Scientist: What is the target, and where does the nanobody sit on it?

Colleague: It is a probable nicotinate-nucleotide adenylyltransferase from Pseudomonadota. The site joins its N-terminal stretch to an arginine-rich patch of helices and loops. The structures and effects we discuss come from prediction, so real binding may differ.

Scientist: I'll number each chain sequentially, without an antibody scheme.

The target is: MTGSFDLPWSDPRLRIPHAEPGNRIGLFGGSFNPPHSGHRLVAEVALKRLGLNQVWWMVTPGNPLKDHANLAPLSERLDEVARYADHPAMRVTALEARFASSYSARTIDRLIRLRPRLTFVWIMGADNLAGFHRWQDWRGIMQRLPVAIVDRPGATLSPLSAPAAHSFAAARVDEACAASLASRAPPAWTFLHTPLDSTSSTALRDRPGRENPRRSATMP

The starting nanobody, our first parent, is: QVQLQESGGGSVQAGGSLTLSCAASGYTFKDYVSGWFRQAPGKENEGVAAISGDDGSTTYADSVKGRFTISRDNAKDTVYLRMNSLKPEDTAIYYCASASLYGTEDDDNVYWGQGTQVTVSS

Co-folded model of the target and the binder:
């Protein structure tokens, strides 16, 4: 079962996270099945580079067409995400689980309507950009809020070849101006490269047990 | 104060139909999700169907999909559950429930009706 019944309606993880008026909020949606260090990198890069007050990890109830047989229960995925999102400015929510059905554009519309004094930016990893044009009302997402795409070393084909990047090329914000993205009128999007310090990657691999949790085959 | 009142329960033969109603007061449907839960003897409470107040989108449990239809009448503040092709396994107390679409510290309550019995005999 997906949608409104994946958790008890009384579960506090279904709440819209608290934020002060004027806060800049990154919306980071995914199945997180399971979450991994790449997800944390995306959230952390966006939080810092865009000057956000919070990043909301929005754990989706499910994607039956994509991961039907292998989707872990929502409660388990929330528990796993909470371990990765242990930063003071990160929040974990399954706010879509109360909705009878949802897709990202509709969730964004609902949040903007209900929290008109917050500023929202949509965050995604570059691996999602190639298929972004297949999301329901994806053009509406581009028209409603700024979008930040975060790359990872070795994880991305050319992001400028994606249909969404082509369709909105004139709305691209230079990465050097990324700190202004949240305040720009949509459409506006930017592509954030990750730090290119391979020495840091090597140093992390040399520490036993530093890859916590276990590496996973999580799909985007 | 939010109040929910179910009606339309009763006994029916397998293969029959019933329509449940949930009259609501004390809130505006467009800001709430409304739905039906059921509890069969010896079983945990389970979700049956839900409808979002803002756009009318619906969700169904797999066990009822294709047989049950949830709908609403905003003018009457009433949610309906039309139950077709009823099976003995559908025997339960059915509860109307409602919650804000967007829970906050100030409004995160789940409101429940008193329940209405549905009995499906084989």
């Amino acid at each position: 079962m997906t949608g409104s019944f994946d958790l008890p309606w009384s579960d506090p993880r279904l709440r819209i996270p608290h934020a002060e008026p004027g806060n800049r909020i990154g919306l980071f949606g995914g199945s997180f099945n399971p979450p991994h260090s790449g997800h944390r990198l995306v959230a952390e890069v966006a939080l810092k580079r865009l000057g956000l007050n919070q990043v909301w990890w929005m754990v989706t109830p499910g994607n039956p067409l994509k991961d039907h047989a292998n989707l872990a229960p929502l409660s388990e995925r929330l528990d796993e995400v909470a371990r990765y999102a242990d930063h003071p400015a990160m929040r974990v929510t399954a706010l879509e689980a109360r909705f009878a059905s949802s897709y990202s554009a509709r969730t964004i519309d609902r949040l903007i309507r209900l929290r008109p004094r917050l500023t929202f930016v949509w965050i995604m990893g570059a691996d999602n950009l190639a298929g972004f044009h297949r999301w329901q009302d994806w053009r509406g997402i581009m028209q409603r809020l700024p979008v930040a795409i975060v790359d990872r070393p070795g994880a991305t084909l050319s992001p400028l070849s994606a249909p969404a990047a082509h369709s909105f090329a004139a709305a691209r914000v230079d990465e050097a101006c990324a700190a202004s993205l949240a305040s720009r009128a949509p459409p506006a999007w930017t592509f954030l490269h990750t730090p290119l310090d391979s020495t840091s990657s090597t140093a992390l691999r040399d520490r036993p047990g530093r890859e916590n949790p276990r590496r996973s085959a999580t799909m985007p | 104060q939010v109040q929910l009142q179910e009606s339309g329960g009763g006994s029916v033969q397998a293969g029959g139909s019933l329509t449940l109603s949930c009259a609501a007061s004390g809130y505006t449907f467009k800001d709430y999700v409304s739905g039906w839960f059921r509890q069969a003897p010896g079983k945990e409470n389970e979700g049956v169907a839900a409808i979002s107040g803002d756009d009318g989108s619906t969700t169904y449990a797999d066990s009822v999909k294709g047989r049950f239809t949830i709908s609403r009448d905003n003018a009457k503040d009433t949610v309906y559950l039309r139950m077709n092709s009823l099976k003995p396994e559908d025997t339960a107390i059915y509860y109307c429930a409602s919650a804000s679409l967007y829970g906050t510290e100030d409004d995160d309550n789940v409101y429940w009706g008193q329940g209405t019995q549905v009995t499906v005999s084989s």

Does S52R/Y102W/T104Y give the target a stronger partner?

Colleague: No, a much weaker one is predicted, with no reliable pose. In the parent, CDR2's S52 hydrogen-bonds to the target's A100 backbone. In CDR3, Y102 lies against target I16, F99, R110 and L114, while T104 grazes target R15 and R115. Every replacement is bulkier, so crowding is plausible.

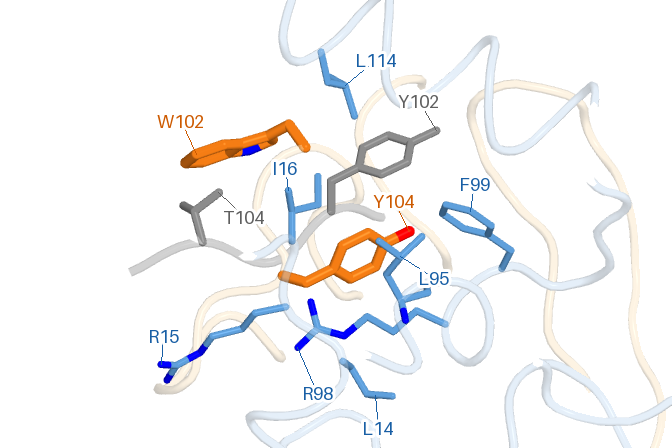
Y102W and T104Y overlaid on the parent's pose near target R15, I16, F99 and L114, with old side chains gray, new ones orange and target residues blue. Here and below, any dashes link polar atoms that lie close in one sampled model; a bond that most other predictions lack is treated as absent in the text.

Scientist: Would you call S34T/Y102V a stronger or weaker binder?

Colleague: Stronger, by prediction, so it becomes the parent. Valine keeps tyrosine's packing but gives up its hydrogen bonds to target R110 and R113. Nearby, binder T104 settles against target R115, and binder E105 hydrogen-bonds to target H18. CDR1's position 34 only brushes target W9 either way. The loop may seat better, though neither substitution can take sole credit.

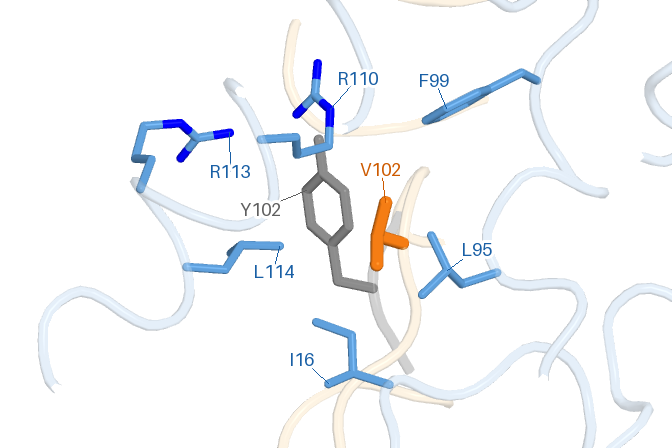
Y102V beside target I16, F99, R110, R113 and L114.

Scientist: Does the D108L variant bind more tightly than this parent?

Colleague: No, predicted binding is weaker. CDR3's D108 forms salt bridges with target R15 and R98. Leucine still rests against R15 but cannot pair with a positive charge, and the new contacts from binder T104 and E105 disappear.

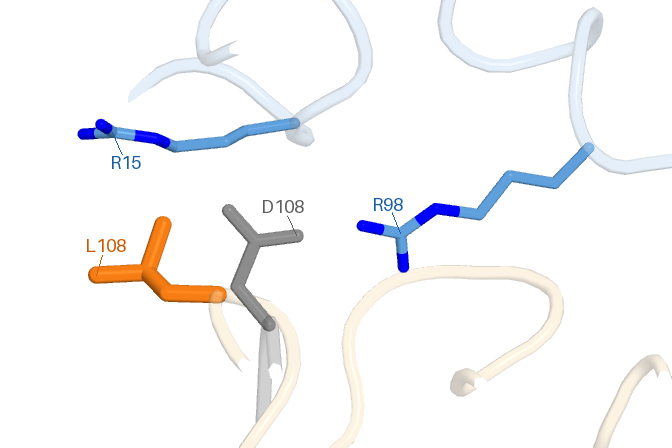
D108L with target R15 and R98.

Scientist: Is binding enhanced by G35L/S57Y/G103V?

Colleague: No, it is expected to be greatly diminished, and the pose is uncertain. Binder G35 skims target W9, and CDR2's S57 skims target A100, S101 and R106. CDR3's G103 makes a backbone hydrogen bond with target I16. Replacing glycines adds bulk and restricts the backbone, which may disrupt the fit.

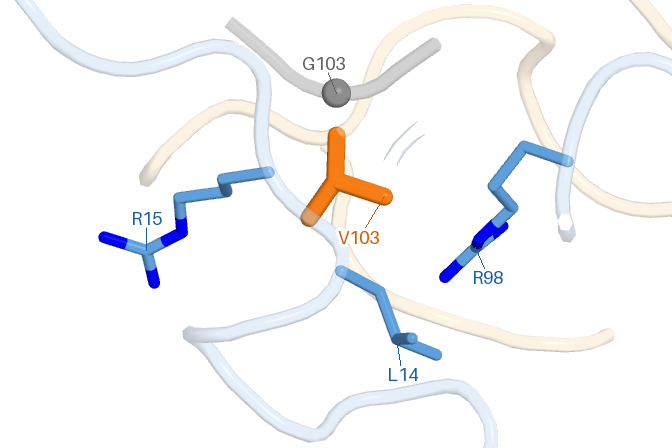
G103V near target L14, R15 and R98.

Scientist: Does S52I/S100I make a stronger partner?

Colleague: No, a far weaker one in the model. Binder I52 packs against target F99 and R110 but lacks the hydroxyl that bonded to the target's A100 backbone. CDR3's position 100 keeps its backbone hydrogen bond to target R98. The pose moves, parting binder F37 and A50 from target F5, and binder D54 from target R106. The new packing apparently does not compensate.

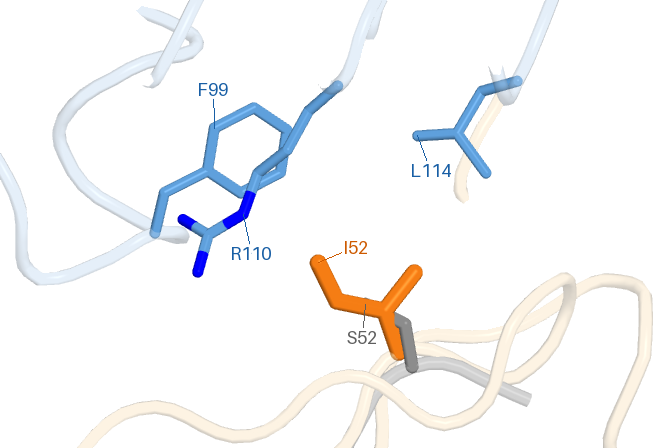
S52I near target F99, R110 and L114, with the parent overlaid on the new pose.

Scientist: With A50Y/D54H/V110L, is the binder stronger or weaker?

Colleague: Much weaker, as predicted, with no dependable placement. CDR2's A50 fits against target F5 and W9, and CDR3's V110 against target W9 and S10, so larger residues may not fit. Histidine also removes the charge that pairs binder D54 with target R106 and R110.

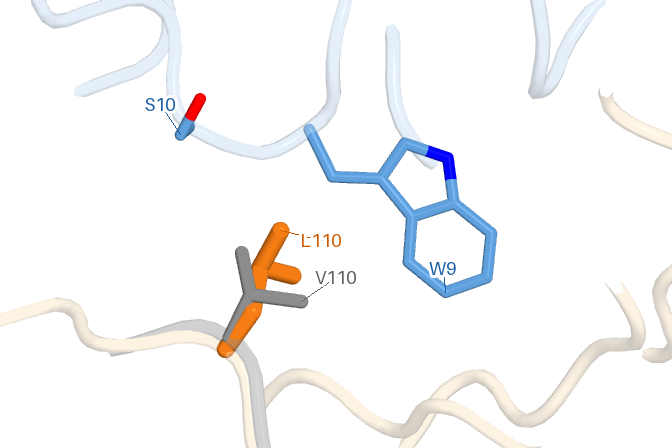
V110L overlaid on the parent's pose beside target W9 and S10.

Scientist: Does K30E/D31G/L101R bind more tightly?

Colleague: No, computed binding is far weaker, and no convincing pose emerges. In CDR1, K30 has no lasting target contact, but D31 pairs with target R113. CDR3's L101 nestles against target F99 and R110. Removing an acid and adding an arginine probably suits this positive patch poorly.

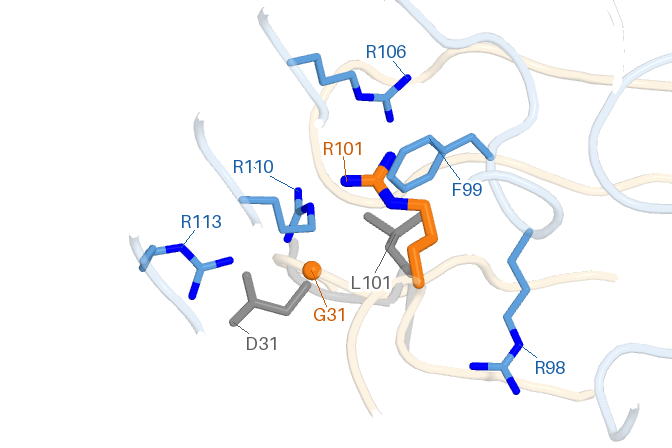
L101R and D31G overlaid on the parent's pose near target F99, R110 and R113.

Scientist: Does V33A enhance binding?

Colleague: No, the prediction is diminished binding. CDR1's V33 touches target W9 and R98, whereas alanine reaches only W9. Binder A97 also leaves target W9, binder V102 leaves target F99, and binder S52 loses its hydrogen bond. Valine's branched side chain seems to help seat the surrounding loops.

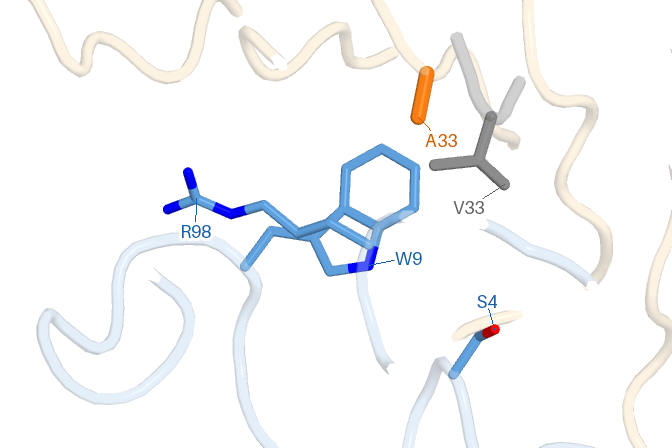
V33A beside target W9 and R98.

Scientist: Could you check whether S52D/D55I/D108G gives a stronger partner?

Colleague: The prediction is a much weaker one. Binder D52 trades serine's hydrogen bond for a salt bridge with target R110. CDR2's position 55 still packs against target R106 but loses its charge pairing there. Binder G108 gives up the salt bridges to target R15 and R98, and binder G103 loses its bond to target I16. The new charge pair seems unable to offset all that.

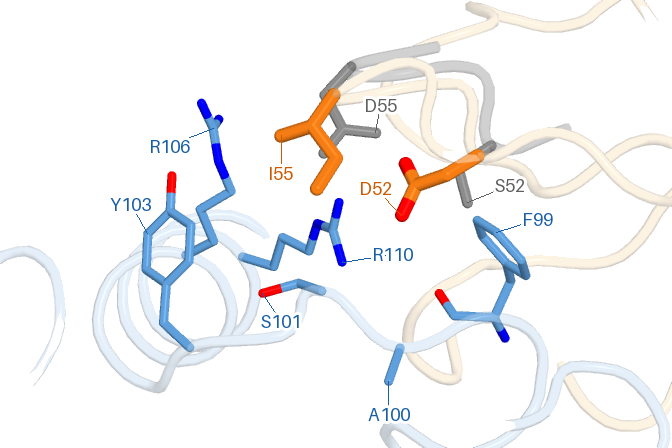
S52D and D55I near target A100, R106 and R110.

Scientist: Would T59W/S100W be stronger or weaker?

Colleague: Far weaker is the expectation, and the model cannot place it with confidence. CDR2's T59 sits against target F5 and A100, while binder S100 bonds through its backbone to target R98. Tryptophan may be too large for either spot, or both.

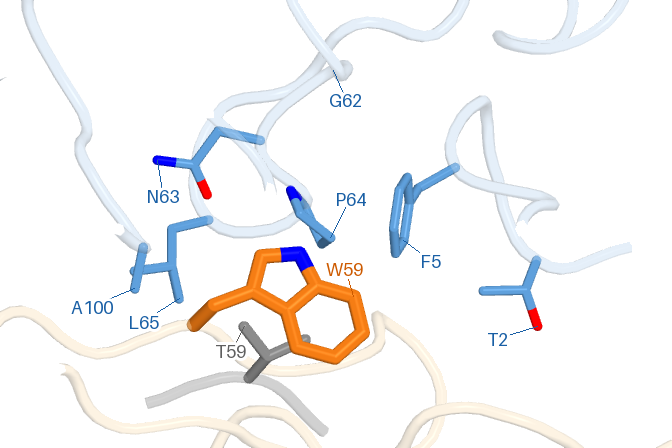
T59W near target F5, P64, L65 and A100.

Scientist: Does D55R/T59Q bind more tightly than the parent?

Colleague: No, modelled binding is much weaker. Reversing the charge at binder position 55 ends its salt bridge with target R106, leaving the arginine just grazing target S102. Binder Q59 keeps target F5 but loses target A100. The pose shifts, and binder S52's hydrogen bond breaks. Repulsion from the target's arginines may contribute.

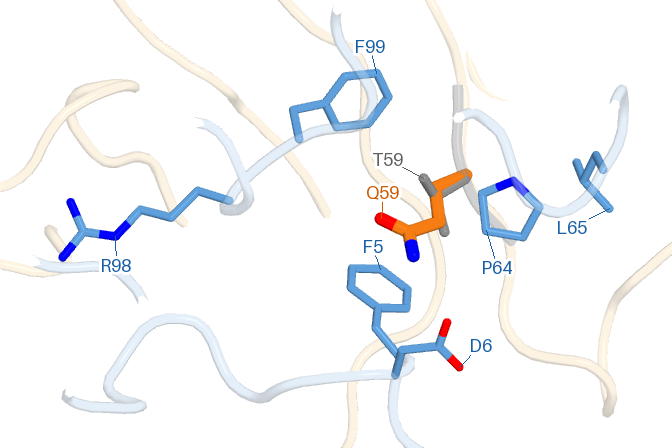
T59Q near target F5, P64 and L65, with the parent overlaid on the new pose.

Scientist: Is binding enhanced by D108A?

Colleague: No, it is predicted to be diminished. Alanine only brushes target S10 and R15, and the salt bridges with target R15 and R98 go. Binder G103 loses its bond to target I16, although binder D55 gains a pairing with target R110. Since leucine also falls short here, the missing charge likely matters more than size.

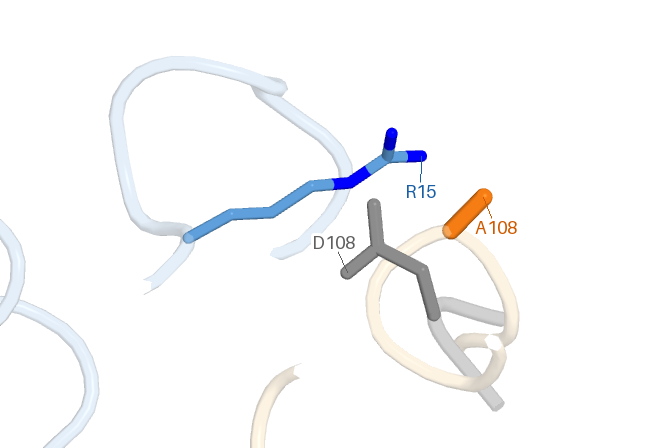
D108A beside target R15, with the parent overlaid on the new pose.

Scientist: Does A99K give the target a stronger partner?

Colleague: Yes, a stronger one is predicted, and it becomes the parent. CDR3's A99 rests on target R98. Lysine keeps that contact, lies along target W9 and hydrogen-bonds to its backbone. Binder D54 and D55 gain salt bridges with target R113 and R110, respectively. Binder V102 leaves target I16 and F99 and bonds through its backbone to target R115. These gains apparently outweigh having a positive charge close to R98.

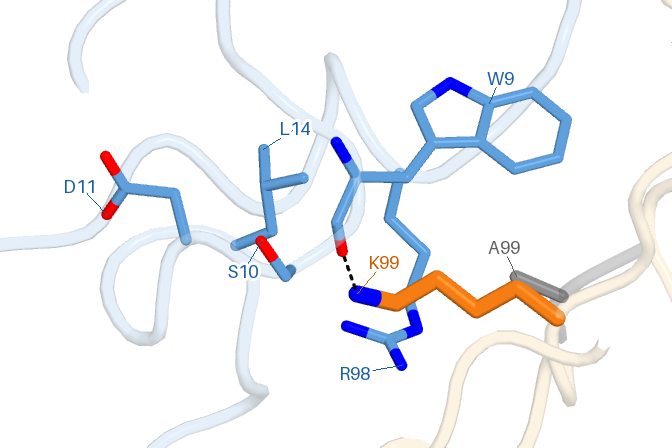
A99K beside target W9, S10 and R98.

Scientist: Would you call V102Y/T104D/D107N stronger or weaker?

Colleague: Stronger, according to the prediction, so it is carried forward. Binder Y102 keeps the backbone bond to target R115 and adds packing against target L114 and R115, a different arrangement from the starting tyrosine's. Binder position 104 only skims target R115 before and after. Also in CDR3, N107 grazes target R98, where aspartate had no stable contact. The ring's packing may explain the gain, but the substitutions come together.

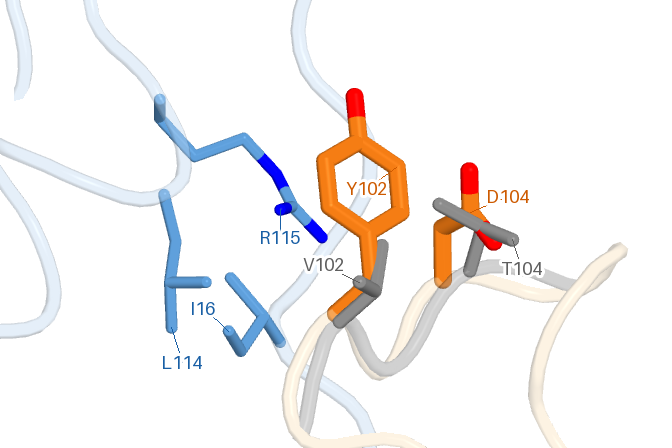
V102Y and T104D near target I16, L114 and R115.

Scientist: Which design is best overall?

Colleague: That one, which differs from the start by S34T/A99K/T104D/D107N. It is predicted to bind far better, with a confidently modelled interface.

Its sequence is: QVQLQESGGGSVQAGGSLTLSCAASGYTFKDYVTGWFRQAPGKENEGVAAISGDDGSTTYADSVKGRFTISRDNAKDTVYLRMNSLKPEDTAIYYCASKSLYGDEDNDNVYWGQGTQVTVSS

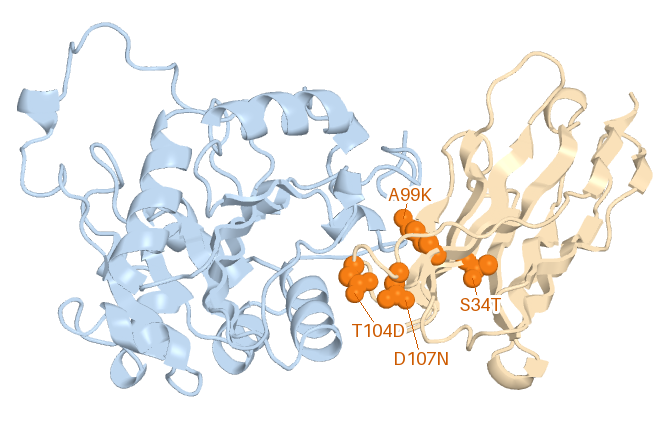
The final complex, with the target pale blue, the binder pale orange and side chains that differ from the start as orange spheres.

Scientist: So what does this target want from a binder?

Colleague: The predictions favor a close nonpolar fit around target F5 and W9, supplied by binder V33, F37, A50, A97 and V110, with K99 reaching along W9. They favor acids facing the arginines: binder D54 and D55 at the target's R106, R110 and R113 patch, and binder D108 at target R15 and R98.

They also favor keeping binder S52 and T59 compact beside target A100, L101 against target F99, and the backbone bonds from binder S100 and G103. Binder position 102 accepts valine or tyrosine, depending on context.

Avoid neutralizing D108 or shrinking V33, since each weakens predicted binding on its own. Be wary of bulk at the small interface positions and of arginines facing the target's positive patch, though that evidence comes only from combined substitutions.